# Substitutions in a nanobody designed against an RCK C-terminal domain

The target was the RCK C-terminal domain of the putative transport protein NT01EI_3867 from Edwardsiella ictaluri.

Target sequence: RDFDSRNGHSHELLQTMNIMVRNPNLSGLSIQEVPILNSDTIVCSRLKRGDFLMVPLPTTQIESGDLLHLVGQKQELENARLVIGE

Starting nanobody, numbered sequentially along the chain: QLQLQESGPGLVKPSETLSLTCTVSGGPVLIPGYYWGWIRQPPGKGLEWIGDIDHSGITFYNPSLENRVTISVDTSKNQFSLKLSSVTAADTAVYYCARHRTIPEETSSPSVRGQGTLVTVSS

Predicted complex (target, then binder):
């Protein structure tokens, strides 16, 4: 871990990722039931299902094929991608 | 390089409207493939997404705030803005403007954001 560069890109504190739900074990669960999505480190601002684009609630159920727009730090988003889209 | 800069009063009285402007340089607002929006972080708390606007002018708001939030764009000044009405002390936070990509990507894409501006709600 580089001490001098841990804050070297301050404007990169938040990043975005669009993650398609490909993990079939998550289909039918609500956002609040998925631990990586129910944390203080990630915000899900959008859910796109087909042509529908919505702002999800914690109780909104996710389905395979949904596209989730997430905001958070890079490491947390990469962890979410592994759980949700892989 | 694209840059975003927040501006507006740092102190707002309770019950009044918080009004912030994000000035975009290095590229136009309202290009397809991007959302333009606002995020805040109250002191000692996590990130809270406020809302954003797409290239067609369609807005998307956090449901917990949506009855108090307006996001708009002024293309002649290459700016977008936030208005949050009826503020209380709970609305004290660092406010950030940001651009987010809408195109599906499975790797993180850096968001371009401002440095943030503290807005305190106080008498």
């Amino acid at each position: 871990r580089d001490f001098d560069s841990r804050n070297g890109h301050s404007h990169e504190l938040l990043q975005t990722m669009n993650i398609m739900v490909r993990n079939p074990n998550l289909s039918g669960l609500s956002i609040q039931e998925v631990p990586i999505l129910n944390s203080d480190t990630i915000v899900c601002s959008r859910l796109k299902r087909g042509d529908f684009l919505m702002v999800p609630l914690p109780t909104t159920q996710i389905e395979s094929g949904d596209l989730l727009h997430l905001v958070g730090q890079k490491q947390e988003l990469e962890n979410a991608r592994l759980v949700i889209g892989e | 390089q694209l840059q975003l800069q927040e501006s507006g009063p740092g102190l707002v009285k309770p019950s009044e409207t918080l009004s912030l402007t994000c000035t975009v340089s290095g590229g136009p607002v309202l290009i397809p493939g991007y959302y333009w929006g606002w995020i805040r972080q109250p002191p000692g708390k996590g990130l809270e997404w406020i809302g954003d606007i797409d290239h067609s002018g369609i807005t998307f708001y956090n449901p917990s705030l949506e009855n108090r939030v307006t996001i708009s764009v002024d293309t002649s000044k290459n700016q977008f803005s936030l208005k949050l009405s009826s503020v209380t002390a709970a609305d004290t936070a660092v406010y950030y403007c940001a651009r987010h990509r809408t195109i599906p990507e499975e790797t993180s894409s850096p968001s371009v954001r401002g440095q943030g501006t503290l807005v305190t709600v106080s008498s």

All structures and binding effects reported here were predicted by computation, and none was measured.

## Step 1. P28S and F60L

Where P28S and F60L were made, the binder's predicted affinity was preserved, and the starting design remained the incumbent. Pro28 in CDR1 had no stable contact, while Phe60 in CDR2 lay against target Arg46 and Val55. The variant could not be placed reliably, so its contacts offered no explanation.

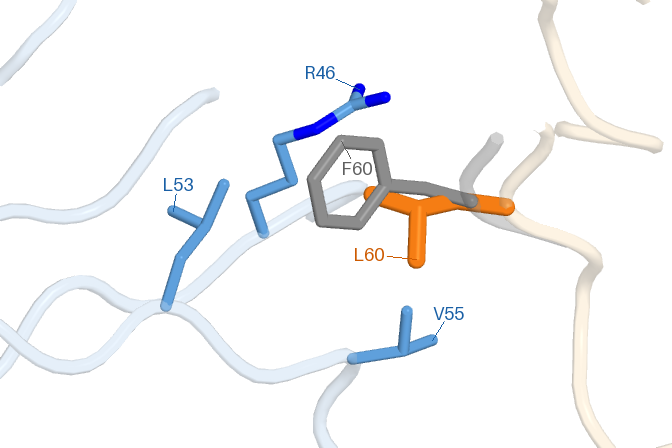
F60L is shown with target Arg46, Leu53 and Val55, with the old side chain gray, the new one orange and the target residues blue. Dashes in these pictures mark polar contacts in a single prediction; the description keeps to bonds found in a majority of the models.

## Step 2. S108G and S109N

S108G and S109N left the nanobody a weaker predicted binder and were discarded. In CDR3, Ser108 had hydrogen-bonded to target Gln15, and Ser109 had paired backbone to backbone with target Thr16. The new pose was uncertain, but glycine removes a hydroxyl and adds flexibility, which may have unsettled this pairing.

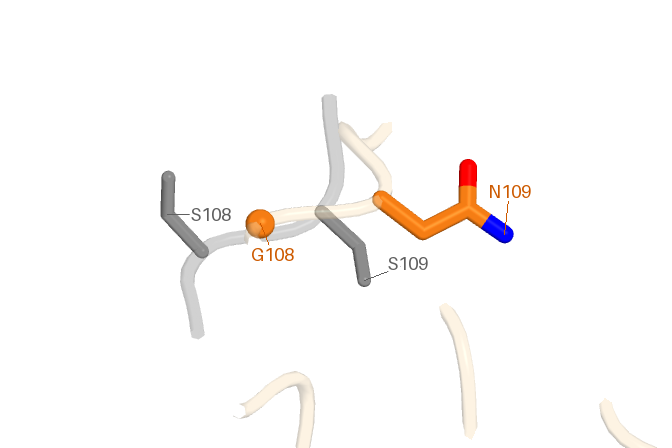
S108G and S109N are shown with the old binder superposed on the new pose.

## Step 3. F60L and S111L

Predicted affinity with F60L and S111L was essentially unaltered, and the incumbent stood. Binder Leu60 kept phenylalanine's contacts with target Arg46 and Val55. In CDR3, Ser111 had hydrogen-bonded to the backbone of target Leu14; Leu111 bonded to it through its own backbone and lay along Leu14, Gln15 and Thr16. Binder His100 lost its packing against target Thr16 and Val71, possibly offsetting that gain.

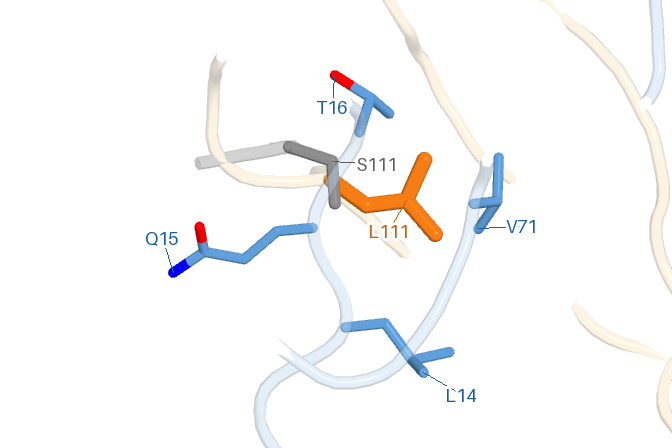
S111L is shown with target Leu14, Gln15, Thr16 and Val71.

## Step 4. F60Y and P110L

Introduced together, F60Y and P110L were neutral for predicted binding and were not kept. Binder Tyr60 added target Leu53 to the Arg46 and Val55 contacts. CDR3 Pro110 had only grazed target Gln15, whereas Leu110 rested against Gln15 and Thr16 and paired with the Thr16 backbone. Hydrogen bonds from binder Thr102 to target Asn18 and from binder Ser111 to target Leu14 disappeared, suggesting that the loop had merely traded attachment points.

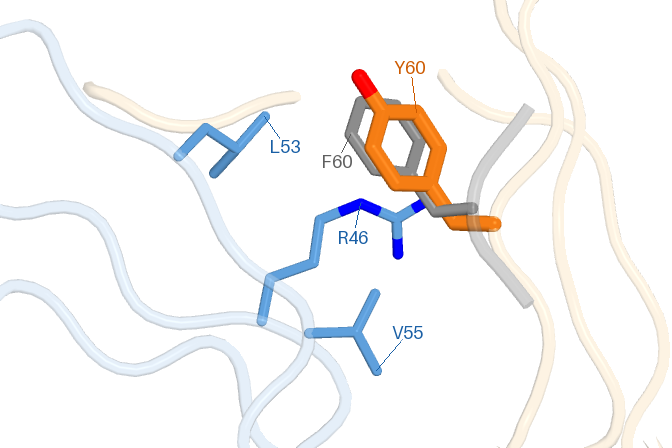
F60Y is shown with target Arg46, Leu53 and Val55.

## Step 5. P32R and T102S

The variant with P32R and T102S was probably indistinguishable from the incumbent in modelled affinity and was set aside. CDR1 Pro32 had no persistent contact, and CDR3 Thr102 made a backbone hydrogen bond to target Asn18. Serine could in principle retain such a bond, but no dependable pose confirmed it.

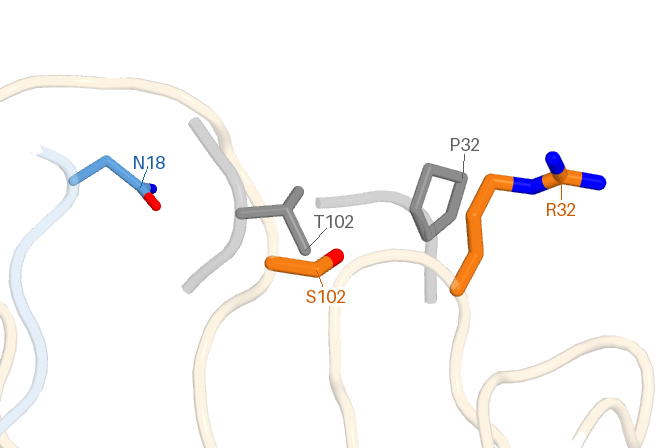
T102S and P32R are shown with target Asn18.

## Step 6. F60M and S111V

With F60M and S111V, the binder's computed hold was neither tighter nor looser, and the incumbent stayed. Binder Met60 kept target Val55 but exchanged Arg46 for Ser45. Binder Val111 lay against target Leu14 and Gln15 without serine's hydrogen bond. The pose shifted: framework Leu47 reached target Glu12 and Leu13, while framework Trp49 and Pro63 left target Val55. These gains and losses may have balanced.

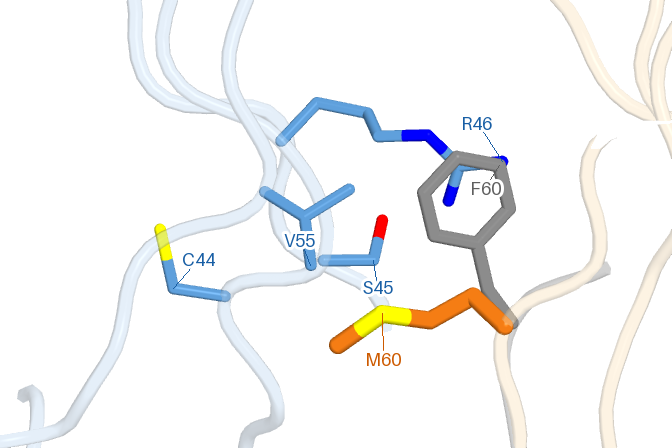
F60M is shown with target Cys44, Ser45, Arg46 and Val55, the old binder superposed on the new pose.

## Step 7. E106Y and S111E

Where E106Y and S111E were made, expected affinity held about level, and neither was retained. These CDR3 substitutions removed the charge that paired Glu106 with target Arg22 and replaced the serine bonded to target Leu14. The new pose was too uncertain to explain why no penalty followed.

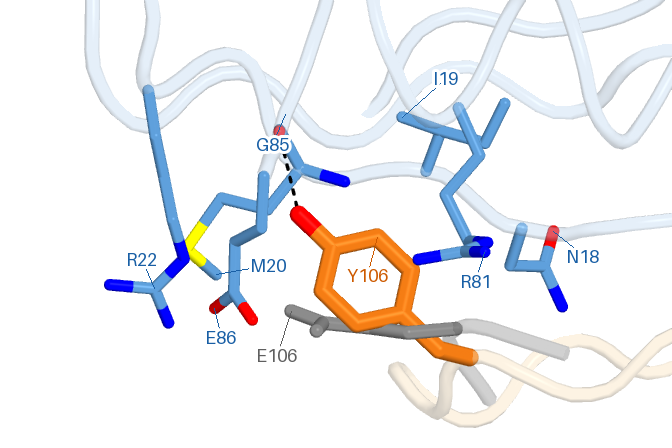
E106Y is shown with target residues including Asn18, Met20, Arg22 and Glu86.

## Step 8. R101N and S109Q

R101N and S109Q left an about equally good predicted binder, so the incumbent was unchanged. CDR3 Arg101 had only brushed target Thr16, Asn18 and His69, while Asn101 made a backbone hydrogen bond to His69. Neighbouring binder Thr102, however, lost its bond to target Asn18. Binder Gln109 preserved the pairing with target Thr16, as a backbone interaction need not depend on the side chain.

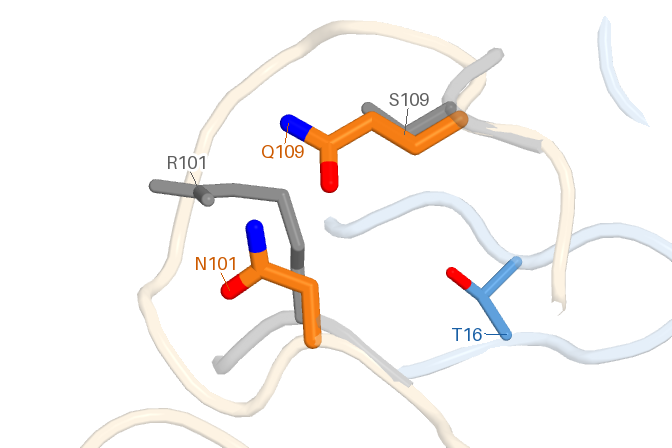
R101N and S109Q are shown with target Thr16.

## Step 9. Y35W and H100T

Computed affinity with Y35W and H100T was effectively unaltered, and the pair was dropped. CDR1 Tyr35 had lain against target Arg46, and the larger Trp35 also reached Leu53 and His69. In CDR3, the smaller Thr100 kept target Thr16 and His69 but lost Val71. The pose moved and binder Phe60 left target Val55, so the wider aromatic contact may have been offset elsewhere.

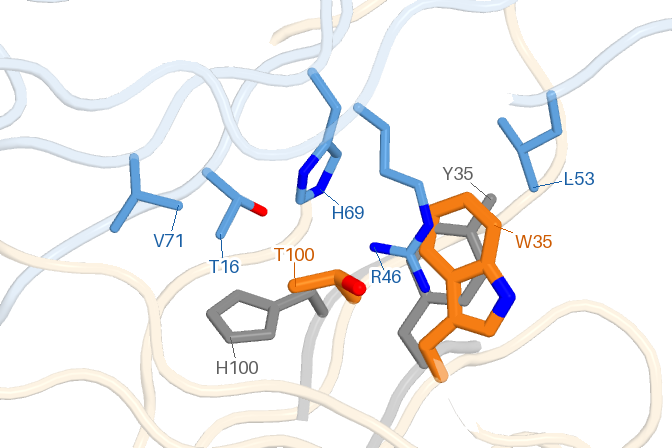
Y35W and H100T are shown with target Thr16, Arg46, Leu53, His69 and Val71.

## Step 10. F60L and S109G

Introduced into the incumbent, F60L and S109G were a neutral change for predicted binding and were not adopted. Binder Phe60 had covered target Arg46 and Val55, and binder Ser109 had paired with target Thr16. No trustworthy pose emerged, although the outcome again suggested that the serine side chain at 109 was dispensable.

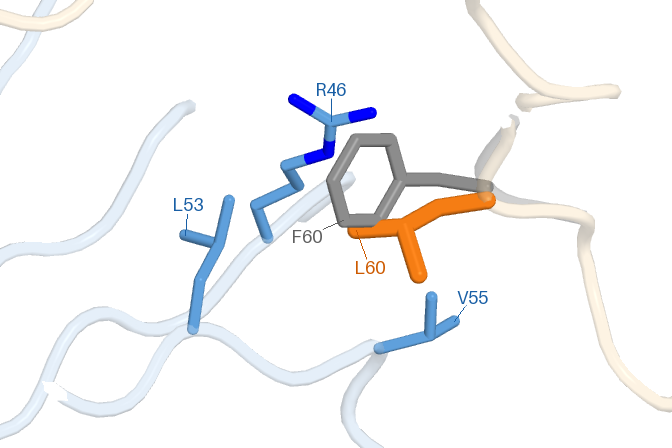
F60L is shown with target Arg46, Leu53 and Val55.

## Step 11. H100F and S111V

The variant with H100F and S111V was predicted to bind more tightly than the incumbent and replaced it. Binder Phe100 kept histidine's contacts with target Thr16 and Val71, though not His69, placing a nonpolar ring against the valine. Binder Val111 paired backbone to backbone with target Leu14 and added packing against Leu14 and Gln15. Binder Tyr35 also reached target His69, while framework Arg113 left target Leu14.

Valine favors an extended backbone, which plausibly suited pairing with a target strand. S111V had brought no gain alongside F60M, however, so the benefit could be assigned only to the pair.

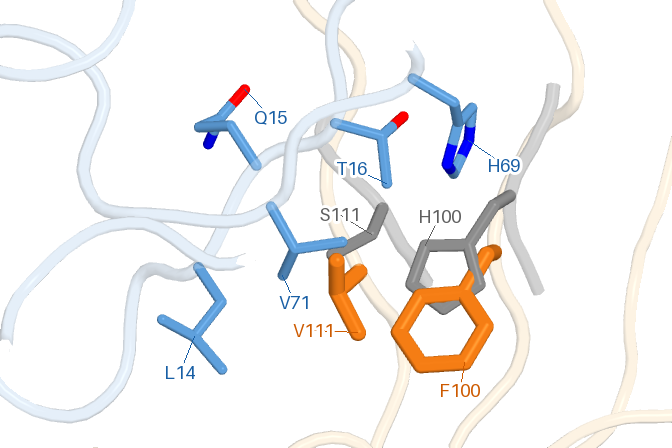
S111V and H100F are shown with target Leu14, Gln15, Thr16, His69 and Val71.

## Step 12. Y35L and D52Y

With Y35L and D52Y, the predicted hold on the target was far looser, and both were rejected. Binder Tyr35 had rested against target Arg46 and His69, and CDR2 Asp52 had formed a salt bridge with Arg46. The variant had no reliable pose. Depriving that arginine of both an aromatic neighbour and a countercharge was a likely cause, though the two effects were not separated.

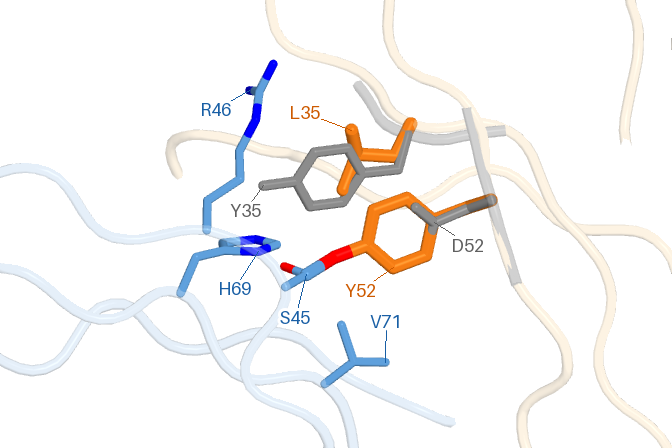
D52Y and Y35L are shown with target Ser45, Arg46, His69 and Val71, the old binder superposed on the new pose.

## Step 13. F60L and R101I

Predicted affinity with F60L and R101I was greatly improved, and both entered the incumbent. Binder Leu60 retained the contacts with target Arg46 and Val55. Binder Ile101 kept the backbone hydrogen bond to target His69 that Arg101 had by then acquired, and it met target Thr16, which binder Phe100 released. Binder Tyr35 gained a hydrogen bond to target Arg46, and CDR3 Ile103 settled against target Arg46 and Leu53.

Replacing a long, charged side chain with a compact branched one may have seated CDR3 better on a surface bearing Arg46 and Lys48. F60L had previously appeared only in neutral pairs, but those came from a different background and did not isolate either substitution.

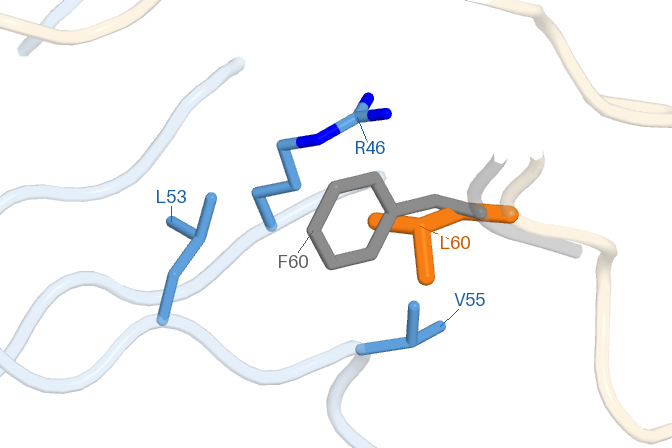
F60L is shown with target Arg46, Leu53 and Val55.

## Step 14. I31S and P104E

Where I31S and P104E were made, modelled affinity climbed, and both were carried forward. Neither isoleucine nor serine at CDR1 position 31 engaged the target consistently. CDR3 Pro104 had made a backbone hydrogen bond to target Lys48, whereas Glu104 formed a salt bridge with it. The charge pair offered a plausible explanation, although an indirect contribution from Ser31 could not be excluded.

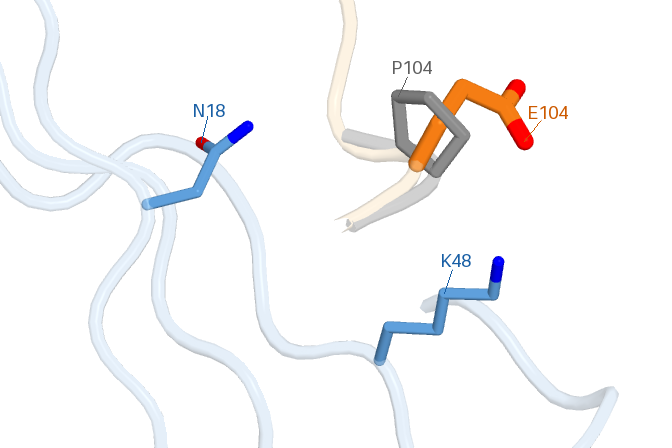
P104E is shown with target Asn18 and Lys48.

## Step 15. Y35Q and P110S

Y35Q and P110S left a much weaker predicted binder and were discarded. Binder Gln35 still touched target Arg46 but lacked tyrosine's hydrogen bond to it and its contact with His69. Binder position 110 only skimmed target Leu14 and Gln15 with either residue. Binder Glu104 also lost its salt bridge to target Lys48, and binder Ile103 left target Leu53.

The result fitted a preference for an aromatic ring at 35, since tryptophan had been tolerated and leucine had accompanied a large loss. Removing proline's rigidity from CDR3 may also have contributed.

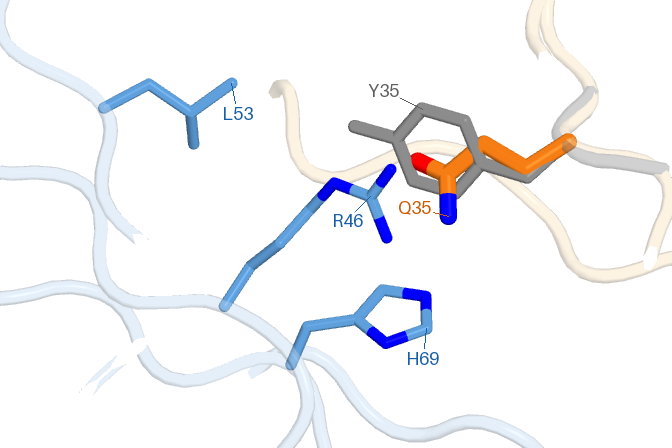
Y35Q is shown with target Arg46, Leu53 and His69.

## Step 16. I103Q and S108W

Introduced together, I103Q and S108W were a major setback for predicted binding, and the incumbent was retained. Binder Ile103 had nestled among target Asn18, Arg46, Lys48, Leu53, Leu67, Leu68 and His69. Gln103 hydrogen-bonded to the Arg46 and Leu67 backbones but lost Leu53 and Leu68. Binder Trp108 kept the contact that serine now made with target Met17 and added Gln15, while binder Glu105 lost its backbone bond to target Asn18.

The new hydrogen bonds may not have repaid the cost of burying a polar amide, and the bulky tryptophan may have disturbed the loop.

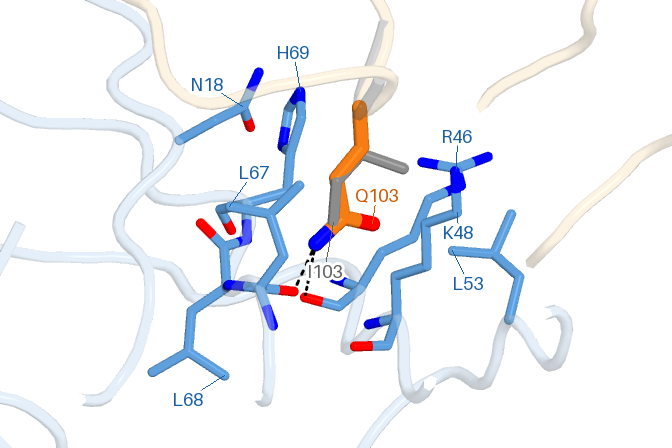
I103Q is shown with target Asn18, Arg46, Lys48, Leu53, Leu67, Leu68 and His69.

## Final design and target preferences

The best design carried I31S, F60L, H100F, R101I, P104E and S111V. It was predicted to bind far better than the starting nanobody, and its interface was modelled with confidence.

Final sequence: QLQLQESGPGLVKPSETLSLTCTVSGGPVLSPGYYWGWIRQPPGKGLEWIGDIDHSGITLYNPSLENRVTISVDTSKNQFSLKLSSVTAADTAVYYCARFITIEEETSSPVVRGQGTLVTVSS

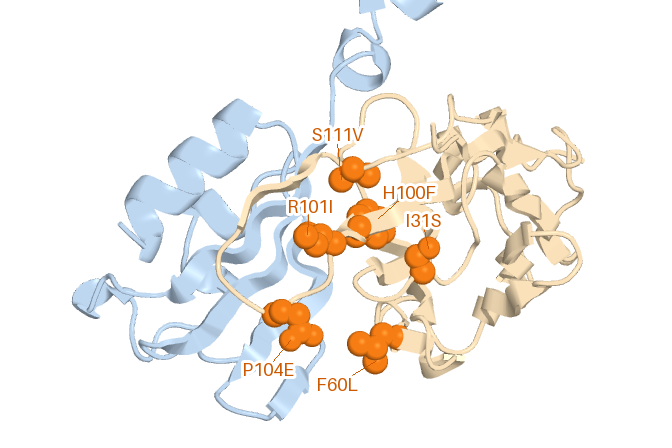
The final complex is shown with the target pale blue, the binder pale orange and the side chains that differ from the start as orange spheres.

Because substitutions came in pairs, preferences at single positions remained inferences. The predictions favored a CDR3 running along the target strand, with the backbones of binder Thr107, Ser109 and Val111 paired to target Asn18, Thr16 and Leu14. They also favored nonpolar binder side chains on the target sheet: Phe100 against His69 and Val71, Ile101 against Thr16, Ile103 among Arg46, Leu53 and Leu67, and Val111 along Leu14 to Thr16.

Around target Arg46, the favored arrangement combined an aromatic Tyr35, an acidic Asp52 and a hydrophobic Leu60, with framework Trp49 and Pro63 covering target Val55 nearby. Binder Glu104 and Glu106 matched target Lys48 and Arg22, although Glu106 had once been replaced without evident cost. The predictions disfavored variants that removed the ring at 35 or the acid at 52, put a polar side chain at 103, or replaced Ser108 with glycine or tryptophan.